# Substitutions in a minibinder against a fungal-type protein kinase domain-containing protein

The target was a fungal-type protein kinase domain-containing protein from Physalacriaceae, possibly just one domain of it.

Target sequence: MGQYWQLVNIDKRERLGHMGKLGEAFWCDFTDVMALLAGSWAGCRIMCIGDSAEGCPPNVLTSEEITEINRSTFYRFTCRYKEIRSTGWVDLRRKVLRNLTKHVYIRRDVVVKALKRDRNGQPGDIGNIMLTNVCWSTDSDCTMMLDLTQGGWAGDRFDVVPLSLVEDDEEDWEDVTEDQVKLTRFALQEM

Starting binder sequence: MFEKFQEVFGDEADDEIEAVIAEAEAILDAKGITDPADRYKLTFLYAYGKFTKTGREYLSLFR

The predicted pose of the binder on its target:
Amino acid sequence: MGQYWQLVNIDKRERLGHMGKLGEAFWCDFTDVMALLAGSWAGCRIMCIGDSAEGCPPNVLTSEEITEINRSTFYRFTCRYKEIRSTGWVDLRRKVLRNLTKHVYIRRDVVVKALKRDRNGQPGDIGNIMLTNVCWSTDSDCTMMLDLTQGGWAGDRFDVVPLSLVEDDEEDWEDVTEDQVKLTRFALQEM
Amino acid sequence: MFEKFQEVFGDEADDEIEAVIAEAEAILDAKGITDPADRYKLTFLYAYGKFTKTGREYLSLFR
């Protein structure tokens, strides 16, 4: 029952401990991940990879990285990353999650208001939106939303920054909060 | 299905939601996709692509 998921930083070759099944991950508040993205993980390639995944999203890995993985799965390769634990915190008031690769952002204040309690009573937050989009697997039977999104943000670069960095720069940054709330609400209903 | 799509896409007219669901179901029939869970997820992605700017990238799955 290869059911484990790992959130990994591809640039630093670091991983958080396994998250269990994807539905269990949606119950987490992700505060430690947001603290990493406000600090040491800012700007890095992030992915949540399932143990049934074969290959990787196109154009995420360098030629050198592909060569290193050649005799293994990407999941097994990432199991050798340094396991870390975030003990930091970040004040999420007036913060956004940025996808630096796609030049879009998610307003935390809007998300918290829009993703009220789901059927399990857990409030949604920007970590749920990130998780909905960064998960990668090729096995449709092991996922709630993974085949739906096909990991559209898997391997993209992220950070968490003050809203003021994007607020008046509509030419460079697109607010996708409402669209992503719709996607994540659907994912949460499936849980 | 329709009721859950109304909850997610509540800013769209009911007849537009129904039309998009019918379009998706016709495409999935033509592709031979029969698993109910797969059909439900793919119908959502089609609607997401038709109704949102962010979702447009998923329309390539449907041609």
């Amino acid at each position: 029952m290869g059911q484990y998921w790992q959130l990994v930083n591809i640039d630093k070759r670091e991983r958080l401990g396994h998250m269990g099944k994807l539905g269990e991950a949606f119950w987490c508040d992700f505060t430690d991940v947001m603290a990493l993205l406000a600090g040491s993980w800012a700007g890095c390639r992030i992915m949540c990879i399932g143990d049934s995944a074969e290959g990787c999203p196109p154009n995420v890995l360098t030629s050198e990285e592909i060569t290193e993985i050649n005799r293994s799965t990407f999941y097994r390769f990432t199991c050798r990353y340094k396991e870390i634990r975030s003990t930091g915190w970040v004040d999420l008031r007036r913060k956004v999650l940025r996808n630096l690769t796609k030049h879009v952002y998610i307003r935390r204040d809007v998300v918290v208001k829009a993703l009220k309690r789901d059927r399990n009573g857990q409030p949604g937050d920007i970590g749920n939106i990130m998780l909905t989009n960064v998960c990668w697997s090729t096995d449709s039977d092991c996922t709630m939303m993974l085949d739906l999104t096909q990991g559209g943000w898997a391997g993209d670069r992220f950070d968490v920054v003050p809203l003021s960095l994007v607020e008046d720069d509509e030419e460079d940054w697109e607010d996708v909060t409402e669209d992503q709330v719709k996607l994540t609400r659907f994912a949460l209903q499936e849980m | 299905m329709f009721e859950k799509f109304q909850e997610v896409f509540g800013d769209e007219a009911d007849d537009e939601i129904e039309a998009v669901i019918a379009e998706a179901e016709a495409i999935l029939d033509a592709k031979g996709i029969t698993d109910p869970a797969d059909r439900y997820k793919l119908t959502f992605l089609y609607a997401y692509g038709k109704f949102t700017k962010t979702g447009r990238e998923y329309l390539s799955l449907f041609r």

All structures and effects on binding described here were computed, not measured.

## Helices 1 and 3

The first design changed the binder's V to W at position 8 and K to V at position 41. V8, in helix 1, rested against target K182, while K41, in helix 3, grazed target S140. On this prediction, the pair would make binding much weaker. The variant could not be placed reliably on the target, leaving no new contacts to interpret. Tryptophan may have been too bulky, but its effect was not isolated. The starting binder remained the incumbent, the best design so far.

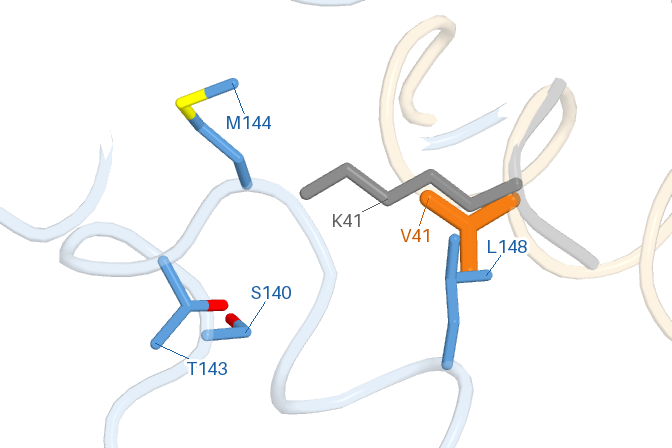
K to V at position 41, overlaid on the incumbent's pose, with the old side chain gray, the new one orange and target S140, T143, M144 and L148 blue. Here and below, any dashes link polar atoms that lie close in one sampled model; the description keeps to bonds found in a majority of the models.

Next came E to V at position 7, Y to R at position 40, L to D at position 42 and L to I at position 45. Binder E7 hydrogen-bonded to target Q189, and Y40 lay against target F186 and E190. L45 packed against target L148, which L42 only brushed. With these swapped in, the binder ended up far weaker in the prediction. No dependable pose emerged. Losing a hydrogen bond and putting charges near hydrophobic target residues were both plausible costs.

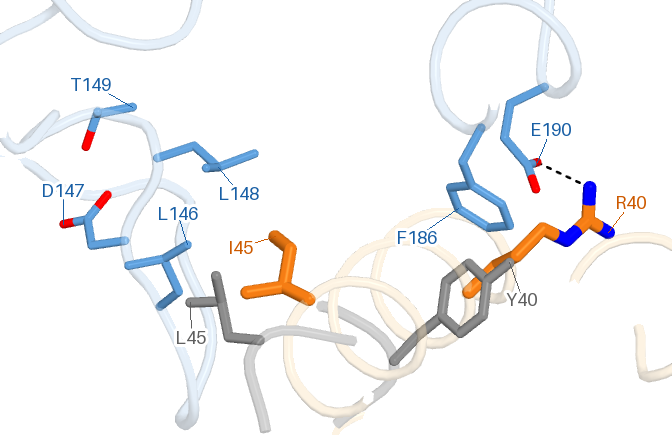
L to I at position 45 and Y to R at position 40, with target L146, L148, F186 and E190.

## Helices 3 and 4

The third design combined A to L at position 47, K to R at position 50, T to E at position 54 and Y to N at position 58. A47 and K50 had no lasting target contact. In helix 4, T54 packed against target D179 and hydrogen-bonded to it through both backbone and side chain, while Y58 leaned on target T149. The predicted consequence was much poorer binding. The complex was uncertain, though a glutamate beside target D179 could have brought two negative charges together.

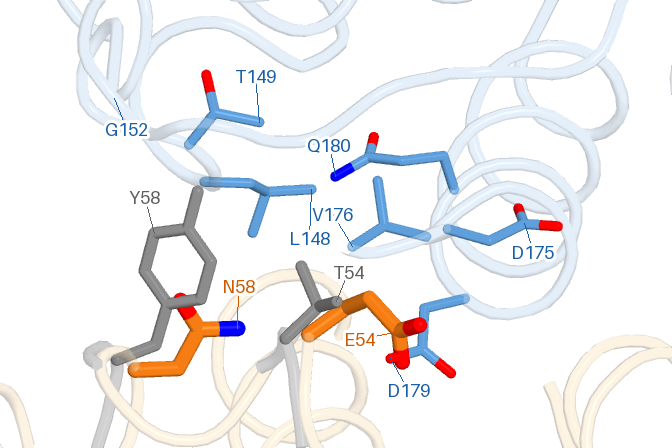
T to E at position 54 and Y to N at position 58, overlaid on the incumbent's pose near target T149, V176, D179 and Q180.

Another design made Y to V at position 40, K to E at position 41, L to V at position 45 and Y to L at position 58. On the target, the first of these residues had touched F186 and E190, the second S140 (lightly), the third L148 and the fourth T149. Relative to the incumbent, this design was expected to bind far worse. It had no trustworthy placement. Shrinking three packing side chains together may have left too little surface to bury.

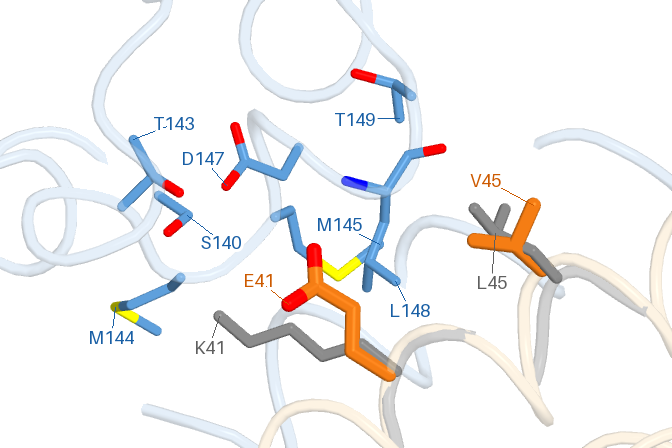
K to E at position 41 and L to V at position 45, overlaid on the incumbent's pose near target S140, M144 and L148.

T to E at position 54 and Y to N at position 58 were then tried as a pair, replacing the residues that met target D179 and T149. Set against the incumbent, the variant was predicted to bind much more weakly, and its pose was unresolved. The third design's substitutions at positions 47 and 50 were therefore not needed for a large loss, although the two in helix 4 remained unseparated.

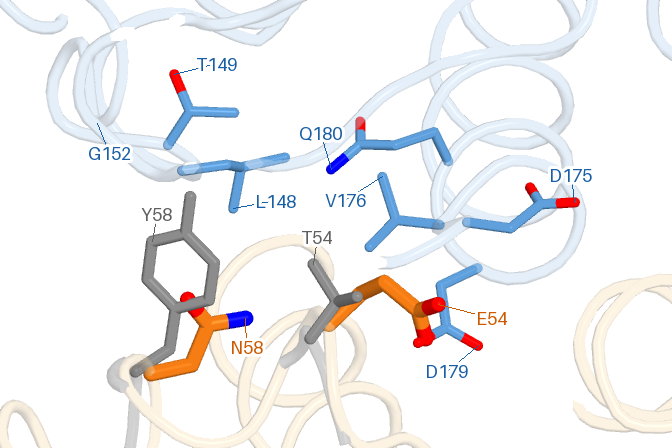
T to E at position 54 and Y to N at position 58, superimposed on the incumbent's pose beside target L148, T149 and D179.

## Around target K182

The sixth design changed F to M at position 9 and K to L at position 41. F9, in the loop after helix 1, lay against target K182, and K41 just reached target S140. By this prediction, the substitutions would weaken binding greatly. No reliable contacts were available to explain why. A flat ring may have supported the hydrocarbon stem of the target lysine better than flexible methionine did.

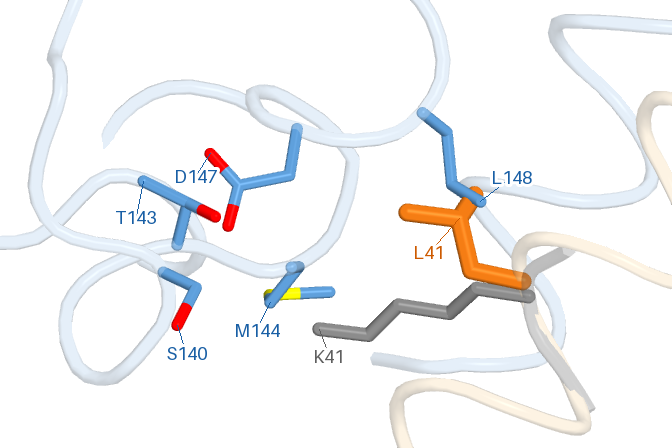
K to L at position 41, overlaid on the incumbent's pose near target S140, T143, M144 and L148.

F to Y at position 9 and Y to F at position 48 added one hydroxyl and removed another. F9 contacted target K182, while Y48, in helix 3, packed against target D179 and L183 and hydrogen-bonded to the D179 backbone. With the rings exchanged, the binder came out weaker in the prediction, without a settled pose. Phenylalanine cannot make a hydroxyl hydrogen bond, which offered one explanation, but position 9 could also have contributed.

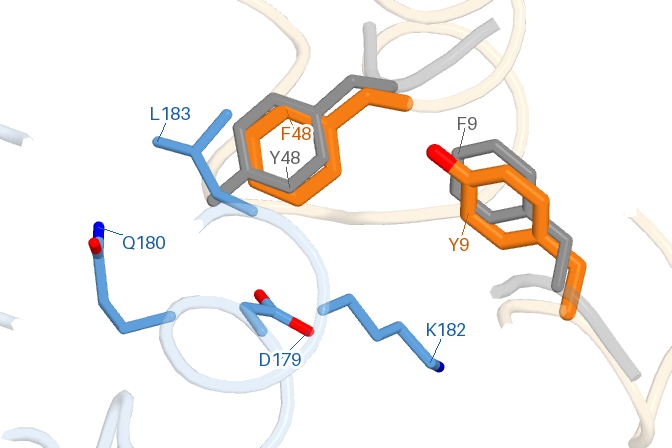
Y to F at position 48 and F to Y at position 9, with target D179, Q180, K182 and L183.

The next pair was V to E at position 8 and Y to F at position 40. V8 sat against target K182, and Y40 against target F186 and E190. The computed effect was that binding worsened. Glutamate might have paired with the target lysine, but no credible pose supported that idea. Nonpolar packing at position 8, or the hydroxyl at position 40, may have mattered more.

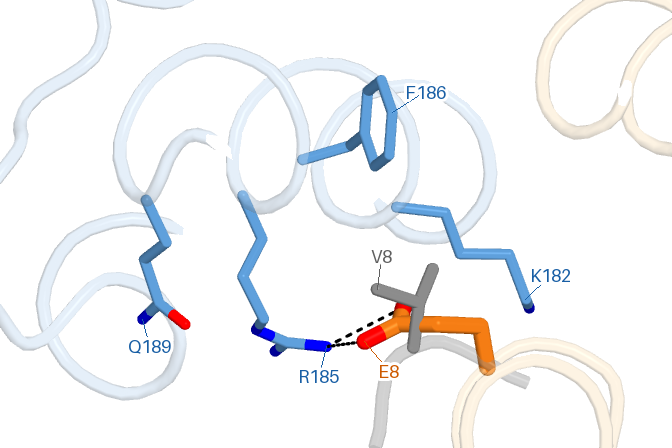
V to E at position 8, with target K182, R185, F186 and Q189.

## Helix 4 and target D179

The ninth design carried Q to K at position 6 and T to Q at position 54. Q6, in helix 1, had no regular target partner, whereas T54 held target D179 through packing and hydrogen bonds. Relative to the incumbent, it was predicted to bind better, and it became the new incumbent with both substitutions.

K6 made no steady contact either. Q54 gave up the side-chain hydrogen bond to target D179 but kept the backbone bond and the packing. It also lay against target V176 and hydrogen-bonded to target Q180. The reach of a longer, neutral, polar side chain was the likelier source of the gain, though it was never tested alone.

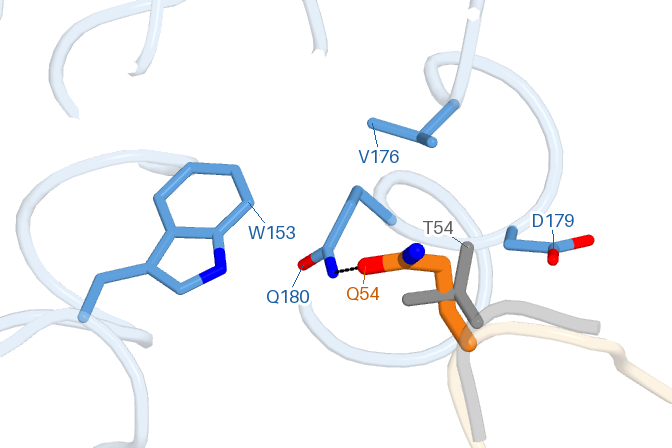
T to Q at position 54, with target W153, V176, D179 and Q180.

On that background came Q to R at position 54 and Y to N at position 58. Q54 engaged target V176, D179 and Q180, while Y58 now only skimmed target L148. Between variant and incumbent, the variant was by far the weaker predicted binder. Its placement was uncertain. Arginine might seem a natural partner for an aspartate, but its bulk, or the loss of the tyrosine ring, may have outweighed any attraction.

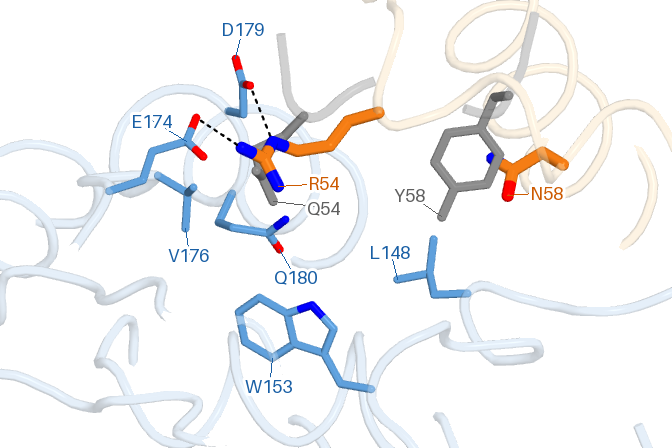
Q to R at position 54 and Y to N at position 58, with target L148, E174, V176, D179 and Q180.

## The loop after helix 1, and helix 3

The following design changed G to Q at position 10, in the loop, and K to R at position 50, in helix 3. Neither old residue touched the target consistently. On this prediction, the pair would make binding much stronger, and both were carried forward.

Q10 just brushed target R185, and R50 found no steady partner. More happened elsewhere: binder K4 gained packing and a backbone hydrogen bond with target Q189, and the backbone of binder V8 bonded to target R185. Replacing a flexible glycine may have steadied the loop and seated helix 1 more closely, although a contribution from R50 could not be excluded.

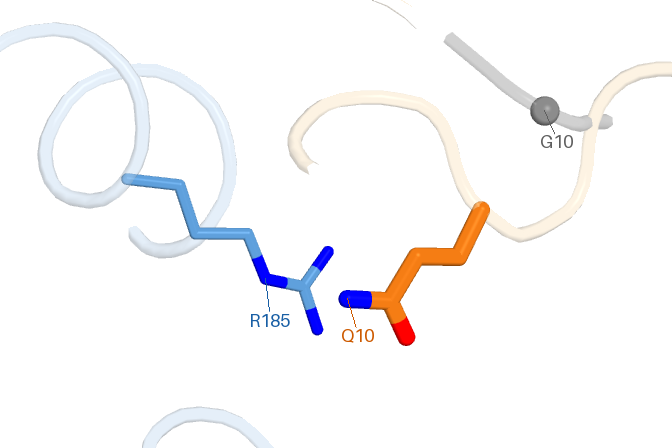
G to Q at position 10, with target R185.

The twelfth design made E to I at position 12, E to Q at position 25, I to V at position 33 and L to Y at position 45. The first three, in loops or helix 2, lacked persistent target contacts, while L45 rested on target L148. With all four swapped in, the binder ended up stronger in the prediction and became the incumbent.

Y45 packed against target M145 and L146, and binder L42 also settled against L146. The other three new residues still had no steady contacts. A broad aromatic ring probably covered this hydrophobic target loop better than leucine had, though indirect effects from the other substitutions remained possible.

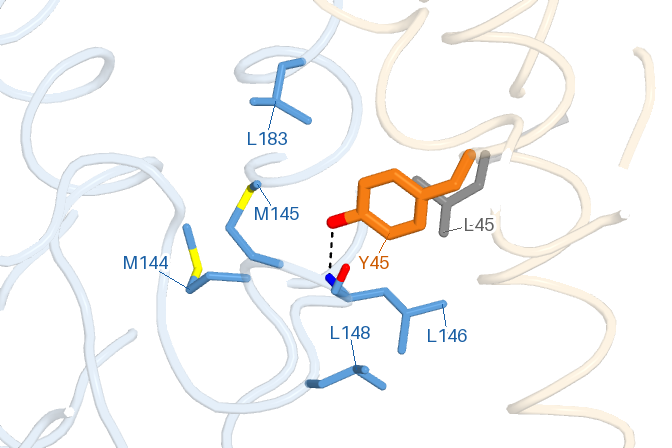
L to Y at position 45, with target M144, M145, L146, L148 and L183.

Also in helix 3, F to A at position 44 was paired with Y to R at position 48. F44 lay against target L183 and F186. Y48 contacted target D179 and L183 and bonded to the D179 backbone. The predicted result was a steep fall in binding, with no well-defined complex. Removing both rings likely stripped away the hydrophobic cover over target L183.

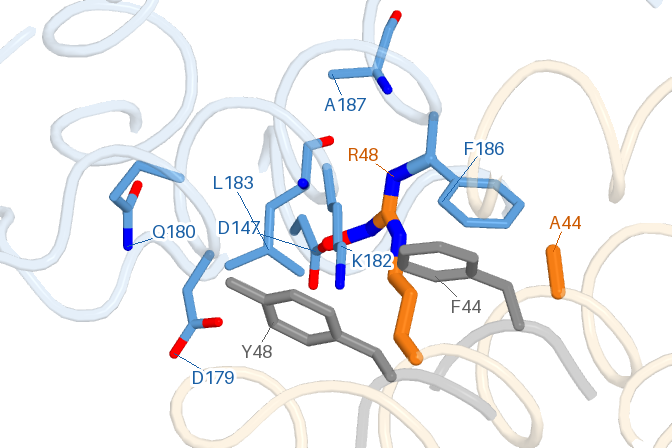
Y to R at position 48 and F to A at position 44, with target D179, K182, L183 and F186.

## Contacts with target R185, D179 and the M145 loop

The next design changed Q to M at position 10 and Q to R at position 54. In the incumbent, Q10 packed against target R185, and Q54 met target V176, D179 and Q180. Compared with the incumbent, the design was expected to bind far worse.

M10 still lay against target R185. R54 kept the packing with target V176 and D179 and the backbone bond to D179, but the hydrogen bond to target Q180 was gone. That loss suggested a reason why both designs containing R54 fared poorly, though each carried a second substitution.

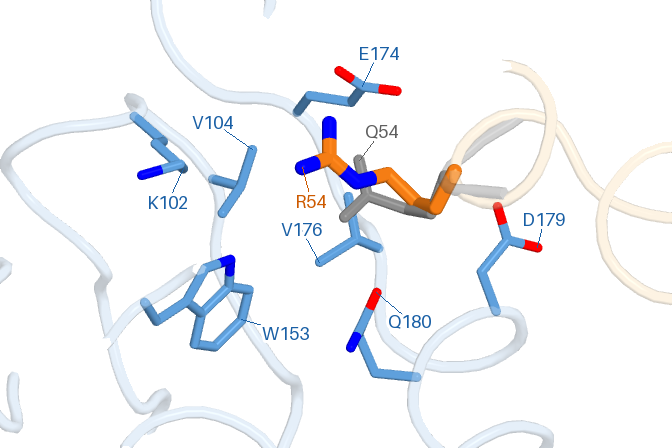
Q to R at position 54, with target W153, E174, V176, D179 and Q180.

Q to G at position 10 restored the original loop residue, alongside Y to K at position 45. Q10 had rested on target R185, and Y45 on target M145 and L146. Against the incumbent, this variant bound much more weakly in the prediction.

G10 had no lasting contact, and binder K4 lost its packing with target Q189. K45 packed against target D147 and formed a salt bridge with it, while binder Y40 gained packing and a hydrogen bond with target E190. These gains apparently could not repay the lost packing, perhaps because exposed polar pairs must compete with water.

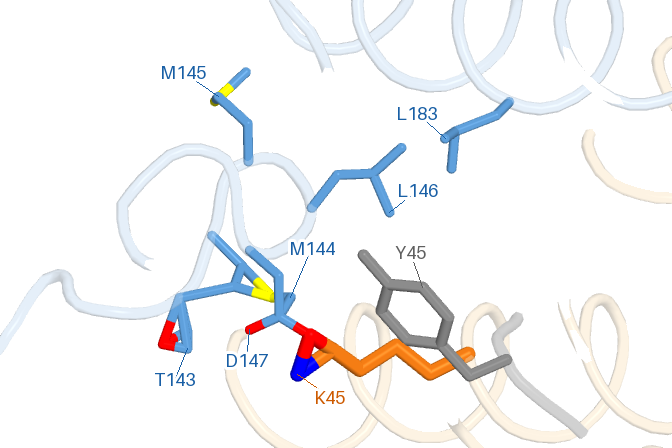
Y to K at position 45, with target M144, M145, L146 and D147.

Q to P at position 10 was combined with T to G at position 52. Q10 contacted target R185, while T52, in the loop before helix 4, packed against target D179. On this prediction, the pair would make binding far weaker. No reliable pose was available to explain it. Proline restricts a backbone and glycine loosens it, so either could have disturbed its loop.

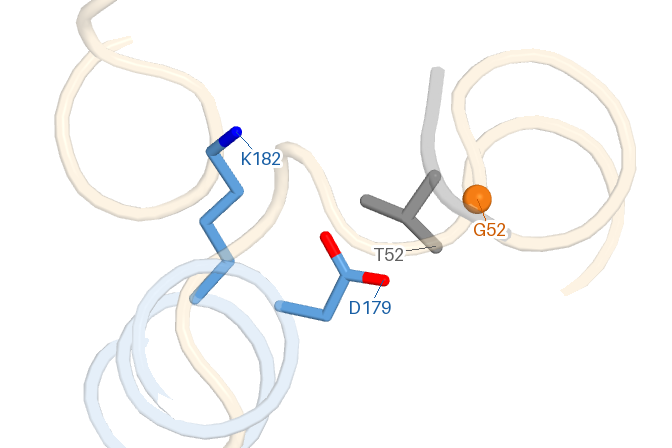
T to G at position 52, overlaid on the incumbent's pose beside target D179 and K182.

## What this target wants from a binder

The best design overall was the twelfth, which had a confidently modelled interface and was predicted to bind far better than the start. It carried K6, Q10, I12, Q25, V33, Y45, R50 and Q54 in place of the original residues.

Its sequence: MFEKFKEVFQDIADDEIEAVIAEAQAILDAKGVTDPADRYKLTFYYAYGRFTKQGREYLSLFR

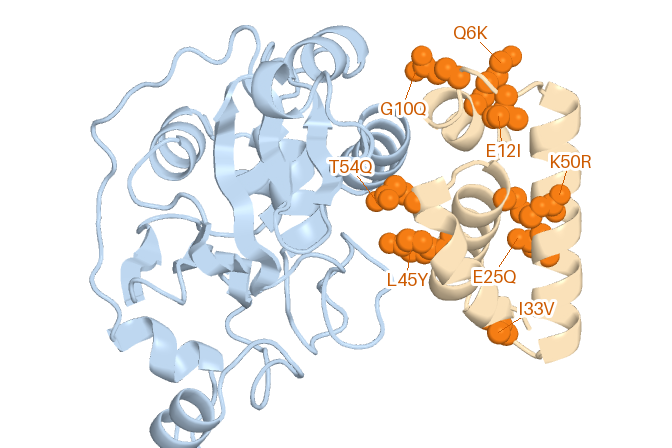
The whole final complex, with the target pale blue, the binder pale orange and the side chains that differ from the start as orange spheres.

The predictions favored an aromatic face on binder helix 3: Y40 and F44 against target F186, F44 and Y48 against target L183, and Y48 bonded to the backbone of target D179. Alongside them, a tyrosine at position 45 and a leucine at position 42 suited the target's hydrophobic M145 and L146 loop.

Around that core, they favored polar contacts. Neutral glutamine at position 54 reached target Q180, binder K53 paired with target E174, and both bonded to target D179 through their backbones, with binder T52 packed beside them. Target K182 was met by nonpolar V8 and F9 and acidic D11, target R185 by Q10 and V8, and target Q189 by K4 and E7.

The predictions disfavored designs with a charge at position 54, smaller or charged replacements for the helix 3 rings, bulky or acidic residues at position 8, or glycine or proline at position 10. Because every design changed several residues at once, these preferences were inferred from combinations and were less certain for any single position.